User: The target is ATP synthase F1 subunit epsilon from Fusobacterium.

Target sequence: MATFKVKVVTHTKKVVEHEADYVKVRTTEGELGILANHAPLVAELEMGIMEIDYDQKAKKDVYFLTGGFLEISNNEAVIIADDINNVNEIDVEEEDNEIRRLNQLLSEEVENVKILERKIQESTMKIEMRKCLISNKKTSSLE

Starting minibinder: GMTLEEKRKTPEFNNAAALIKDVLDLLEKGELTPKEFKKAFREFKKDLRYLRRMERAAKKEDEKQ

Folding the sequences together gives this model.
């Protein structure tokens, strides 16, 4: 099937590359699905999940992005992200410890409040996404 | 509505695409600093706010038809 290149880079020099069949990502204008030979596009990405299907959709990697920018052209999608984590590799205990540390700093600091709150939100979302992936959580039948 | 060709002609689209290329070039050279990244981030946001406004206007025009 037709494929396209996906490249994600961060200012911390993380690099993620795929020859993808399909990418789903969240933009500030809503969710965007990308197939090969997508029309040229630039977009701002929101914090959230990016799914990458590859190997003829036989495989899927799930990433958590903390924001960024997308440019599509010439059968390539390039993402410049603040941070990216494979959801399967998120360590829940480490993120819990980070949240506790950040909450302690937040209680002591009068400056940087927005930065600390954003970082807490990021770690909280990482934990939620990791737990959802492990449990294969179902919609409640009682609702 | 606004076509792909029309979007490519806007200065904001071209500026946004060039910023991504510039960030990639700096990263490949090992010269990308956090300050440079944040600056590019702010400039990209400015360009995209304008493009989003134009895209919404084009979408409304299509809905009239």
């Amino acid at each position: 099937m037709a494929t396209f290149k996906v490249k994600v880079v961060t200012h911390t020099k993380k690099v993620v590359e795929h020859e993808a069949d399909y990418v789903k990502v969240r933009t500030t204008e809503g969710e965007l699905g990308i197939l090969a030979n997508h029309a040229p596009l630039v977009a701002e990405l929101e914090m959230g999940i990016m799914e990458i299907d590859y190997d003829q959709k036989a495989k899927k990697d799930v990433y958590f992005l903390t924001g960024g920018f997308l440019e599509i052209s010439n059968n390539e999608a390039v993402i410049i992200a603040d941070d990216i984590n494979n959801v399967n590799e998120i360590d829940v205990e480490e993120e819990d410890n980070e949240i506790r540390r950040l909450n302690q700093l937040l209680s002591e600091e009068v400056e940087n409040v927005k930065i600390l709150e954003r970082k807490i939100q990021e770690s909280t979302m990482k934990i939620e996404m990791r737990k959802c992936l492990i449990s294969n959580k179902k919609t409640s039948s009682l609702e | 509505g606004m076509t792909l060709e029309e979007k490519r002609k806007t200065p904001e689209f071209n500026n946004a695409a060039a910023l991504i290329k510039d960030v990639l070039d700096l990263l490949e050279k090992g010269e990308l600093t956090p300050k440079e990244f944040k600056k590019a981030f702010r400039e990209f946001k400015k360009d995209l706010r304008y493009l989003r406004r134009m895209e919404r206007a084009a979408k409304k025009e299509d809905e009239k038809q």

Reply: All structures here are predicted, and every binding outcome is computed from them rather than measured.

User: What does F to L at binder position 44 do?

Reply: The starting design has no reliable pose, so F44, in helix 3, has no assignable contacts. The substitution is predicted to strengthen binding greatly, and this mutant becomes the reference. L44 rests against target F69, where a smaller aliphatic side chain probably fits better than a second ring.

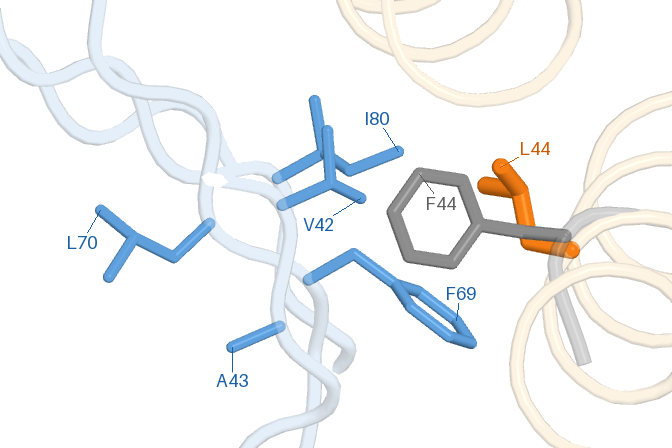
F to L at position 44 near target F69, with the old side chain gray, the new one orange and target residues blue. Each close-up shows one of several predicted models, with close polar atoms joined by dashes; only those that persist from model to model count as bonds in the text.

User: And I to M at position 20?

Reply: I20, in helix 2, touches target F69, E71 and I80. Methionine is predicted to weaken binding, so isoleucine stays. M20 adds target L70, but binder K21 and L24 lose contacts, suggesting that the longer side chain unsettles its neighbors.

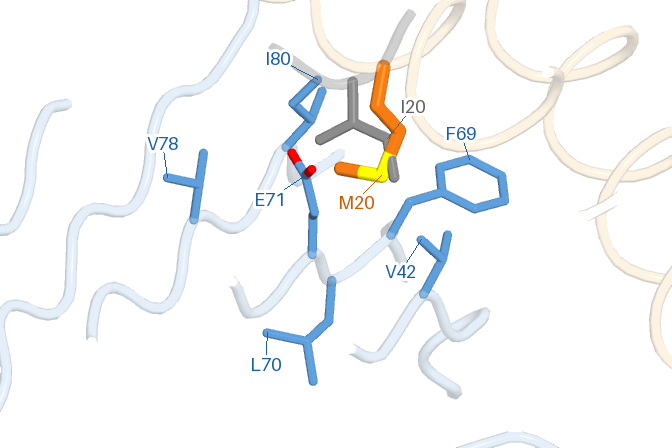
I to M at position 20, beside target F69, L70, E71 and I80.

User: What about K to R at position 45?

Reply: K45 lies against target E44 and F69. Predicted binding hardly changes, and the reference stands. R45 forms a salt bridge with E44 but leaves F69, perhaps an even trade.

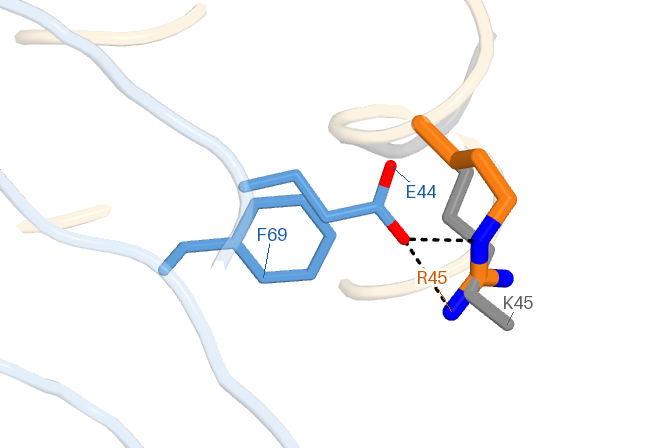
K to R at position 45, with target E44 and F69.

User: N to Q at position 14, together with L to V at position 48?

Reply: N14 has no consistent partner, while L48 touches target V42, A43, E44 and F69. The pair leaves predicted binding about level and is not kept. Q14 stays free and valine reaches the same residues as leucine, which likely explains the tolerance.

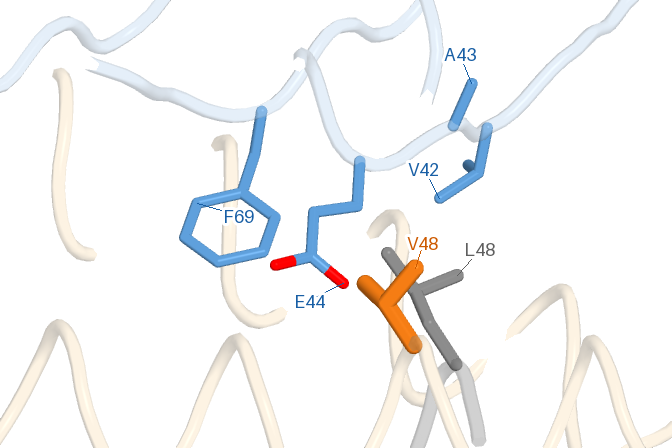
L to V at position 48, among target V42, A43, E44 and F69.

User: How does K to Q at position 59 fare?

Reply: K59, late in helix 3, makes no lasting target contact. Binding is predicted to stay much the same, so the reference holds. Glutamine also appears to lie outside the interface.

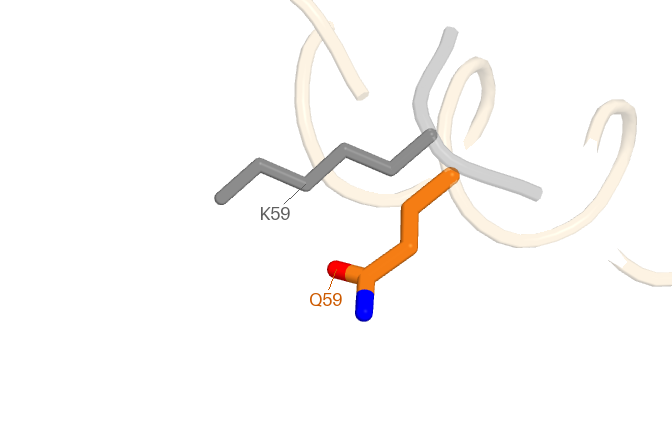
K to Q at position 59, with no target residue close enough to draw.

User: F to K at position 41, plus R to K at position 49?

Reply: F41 covers target G68, F69, I80 and A81, whereas R49 has no steady partner. Together the substitutions are predicted to strengthen binding, and both enter the reference. K41 still touches F69 and forms a salt bridge with target D82, while K49 stays free. The charge pair is a plausible cause, but neither substitution is tested alone.

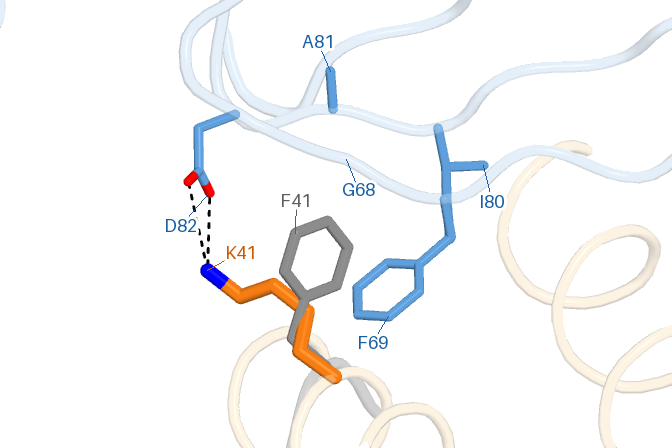
F to K at position 41, near target F69 and D82.

User: What happens with R to A at position 8?

Reply: R8, in helix 1, has no stable hold on the target. Predicted binding is essentially unchanged, and arginine remains. A8 meets target P40, apparently too small a gain to matter.

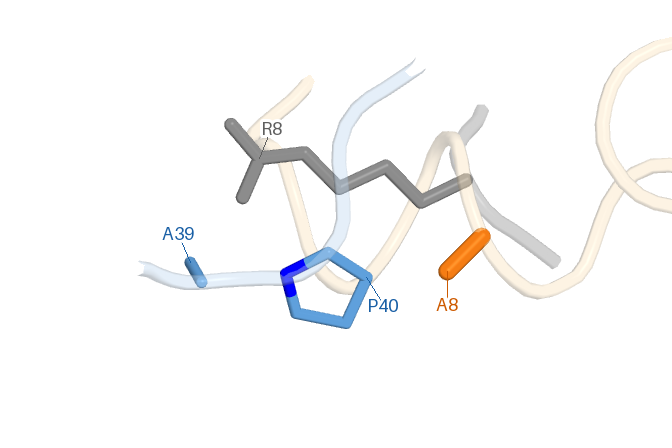
R to A at position 8, beside target A39 and P40.

User: And L to R at position 48?

Reply: L48 sits against target V42, A43, E44 and F69. This mutant is predicted to weaken binding and is dropped. Arginine makes a salt bridge with E44 but gives up the packing, so nonpolar contact seems more valuable here than charge.

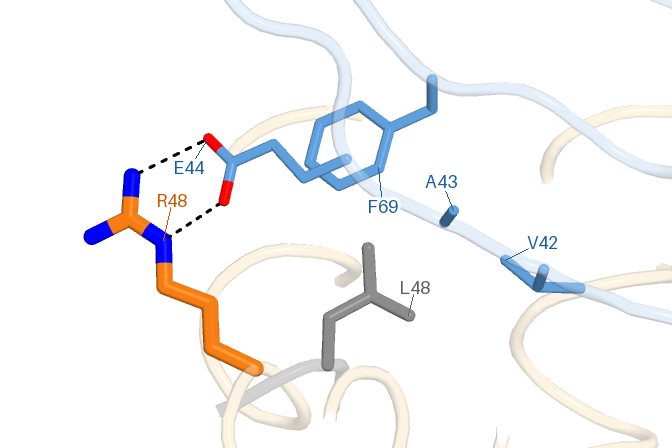
L to R at position 48, with target V42, A43, E44 and F69.

User: A to K at position 17?

Reply: A17 touches target E71. The prediction shows little difference in binding, so alanine stays. K17 also touches E71 but forms no salt bridge, which may be why its charge adds nothing.

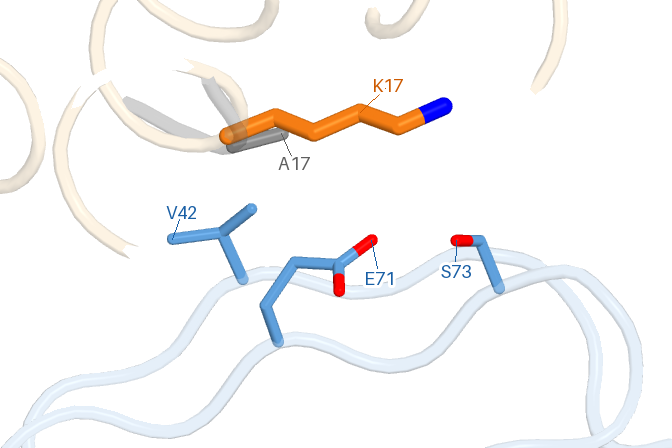
A to K at position 17, near target V42, E71 and S73.

User: What about K to Y at position 7?

Reply: Binder K7, in helix 1, lacks a consistent target contact. Tyrosine is predicted to strengthen binding and joins the reference. Y7 only grazes target V42, which hardly explains the gain. The effect may be indirect, since binder R8 now meets target P40 and binder R56 forms a salt bridge with target E29.

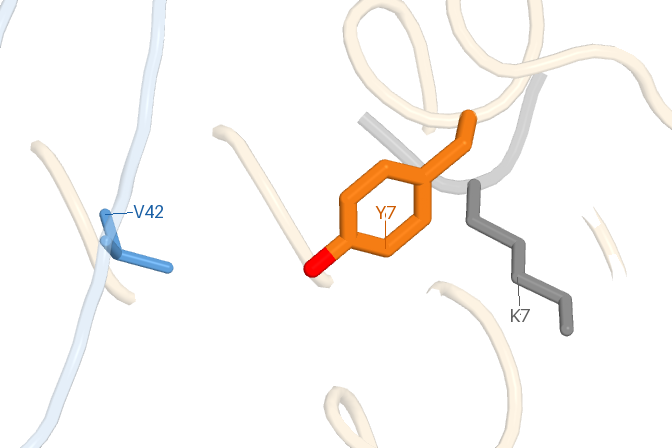
K to Y at position 7, with target V42.

User: L to I at position 44?

Reply: L44 leans on target F69. With isoleucine, predicted binding is comparable, and leucine is retained. I44 keeps that contact, suggesting that either aliphatic shape suits the ring.

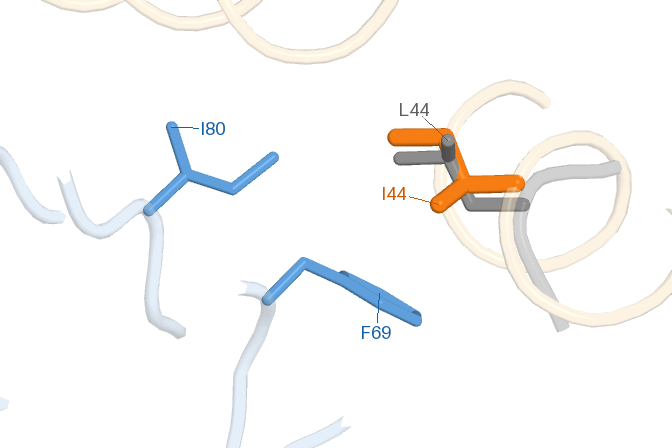
L to I at position 44, beside target F69 and I80.

User: How about K to W at position 41 with L to I at position 48?

Reply: K41 touches target F69 and pairs with D82, and L48 contacts target V42, A43, E44 and F69. Binding is expected to hold steady, so neither is adopted. W41 spreads over target G67, G68, F69, A81 and D82, while I48 loses E44. Broader packing may make up for the missing salt bridge.

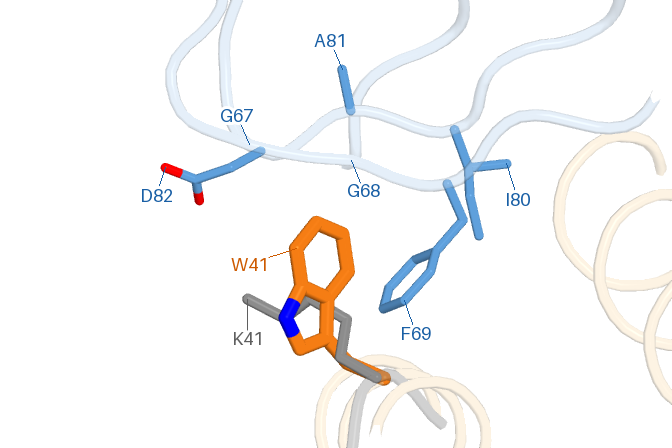
K to W at position 41, among target G67, G68, F69, A81 and D82.

User: K to E at position 45?

Reply: K45 now forms a salt bridge with target E44. Reversing the charge has little predicted effect on binding, and the reference is unchanged. E45 sits near the like-charged E44 and touches target F69, so that bridge probably contributes little.

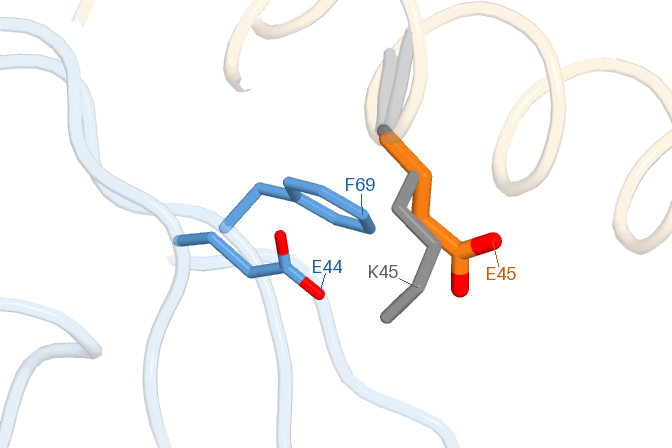
K to E at position 45, near target E44 and F69.

User: F to E at position 13, along with L to G at position 51?

Reply: F13 lies across target P40, L41 and V42, and L51 just brushes V42. The pair is predicted to weaken binding sharply and is discarded. E13 scarcely reaches V42, and G51 has no steady contact. A charge likely suits this hydrophobic patch poorly, and glycine may destabilize helix 3, but their effects cannot be separated.

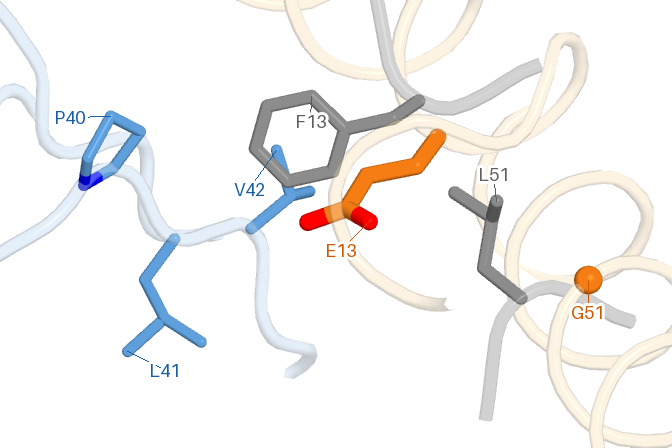
F to E at position 13 and L to G at position 51, with target P40, L41 and V42.

User: What does R to L at position 52 do?

Reply: R52 rests on target E29 and forms a salt bridge with it. Modelled binding stays similar, and arginine is kept. L52 preserves the contact without the bridge, perhaps tolerated because binder R56 also pairs with E29.

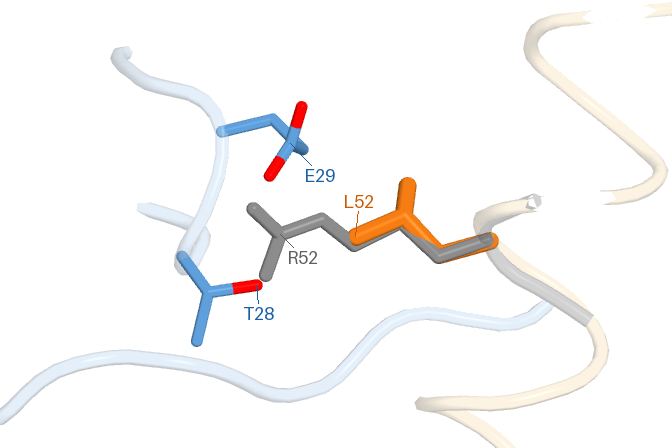
R to L at position 52, beside target T28 and E29.

User: K to S at position 21 and E to D at position 28?

Reply: K21 forms a salt bridge with target E71. E28 forms another with target K7, touches V9 and lies near E17. This combination is predicted to weaken binding, so the reference stands. S21 only skims E71, D28 grazes target K14, and binder L24 loses target V9 and I80. Losing both bridges probably loosens helix 2, though each substitution's share is unknown.

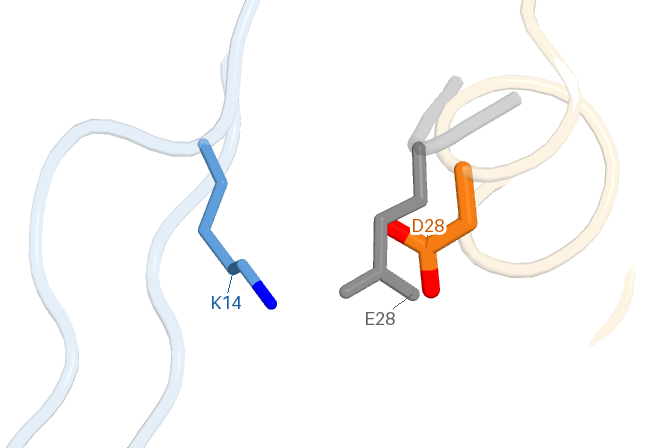
E to D at position 28 near target K14, with the old binder laid onto the new pose.

User: And L to S at position 27 with F to A at position 37?

Reply: L27 contacts target V9, T10, H11 and I80, and F37 contacts target H11, A81 and D82. Predicted binding barely moves, and the pair is not carried forward. S27 retains only V9, and A37 only H11. The contacts do not explain why so much packing is dispensable.

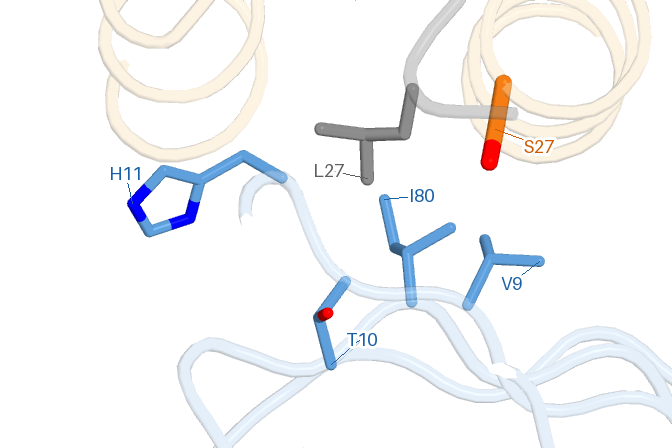
L to S at position 27, among target V9, T10, H11 and I80.

User: P to A at position 34?

Reply: P34 sits against target H11. The substitution is predicted to be about neutral for binding, so proline stays. A34 hardly reaches H11, suggesting a minor contact.

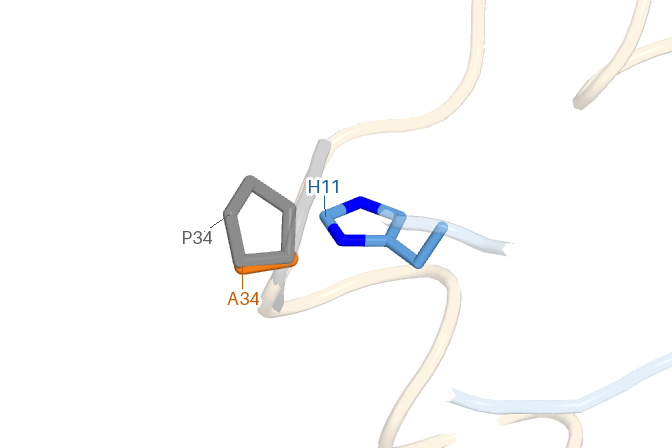
P to A at position 34, beside target H11.

User: What about L to V at position 48 alone?

Reply: L48 touches target V42, A43, E44 and F69. No clear change in binding is predicted, and leucine remains. V48 loses V42, but binder L51 settles against it, possibly compensating.

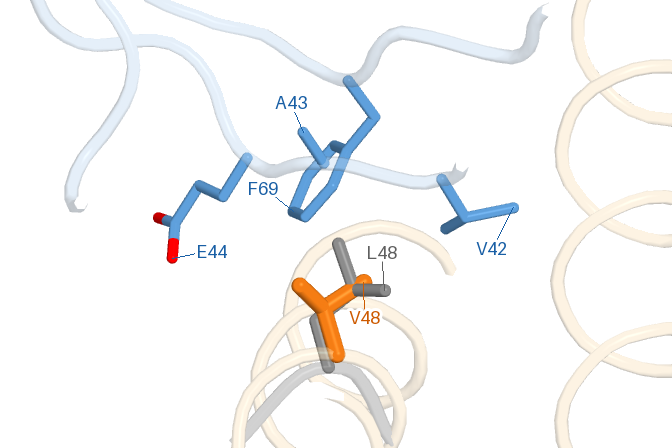
L to V at position 48, near target V42, A43, E44 and F69.

User: Which design is best overall, and what does this target want?

Reply: The best combines K to Y at position 7, F to K at position 41, F to L at position 44 and R to K at position 49. It is predicted to bind far more strongly than the start.

Final sequence: GMTLEEYRKTPEFNNAAALIKDVLDLLEKGELTPKEFKKAKRELKKDLKYLRRMERAAKKEDEKQ

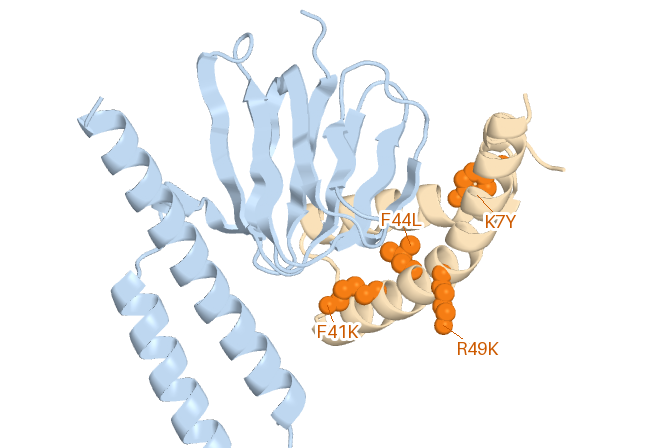
The final complex, with the target pale blue, the binder pale orange and side chains that differ from the start as orange spheres.

The predictions favor a hydrophobic binder face over target V42, F69 and I80: leucine or isoleucine at 44, leucine, isoleucine or valine at 48, and isoleucine at 20. Paired substitutions also point to binder F13 on target P40 to V42, and to long charged side chains at 21 and 28 that reach target E71 and K7. Lysine at 41 pairs with target D82, although tryptophan appears acceptable, and tyrosine at 7 is favored, perhaps indirectly. Binder positions 8, 17, 34, 45, 52 and 59 tolerate the substitutions tried, as do 27 and 37 together.

The predictions disfavor phenylalanine at 44, methionine at 20, arginine at 48, shortening 21 and 28 together, and especially glutamate at 13 combined with glycine at 51.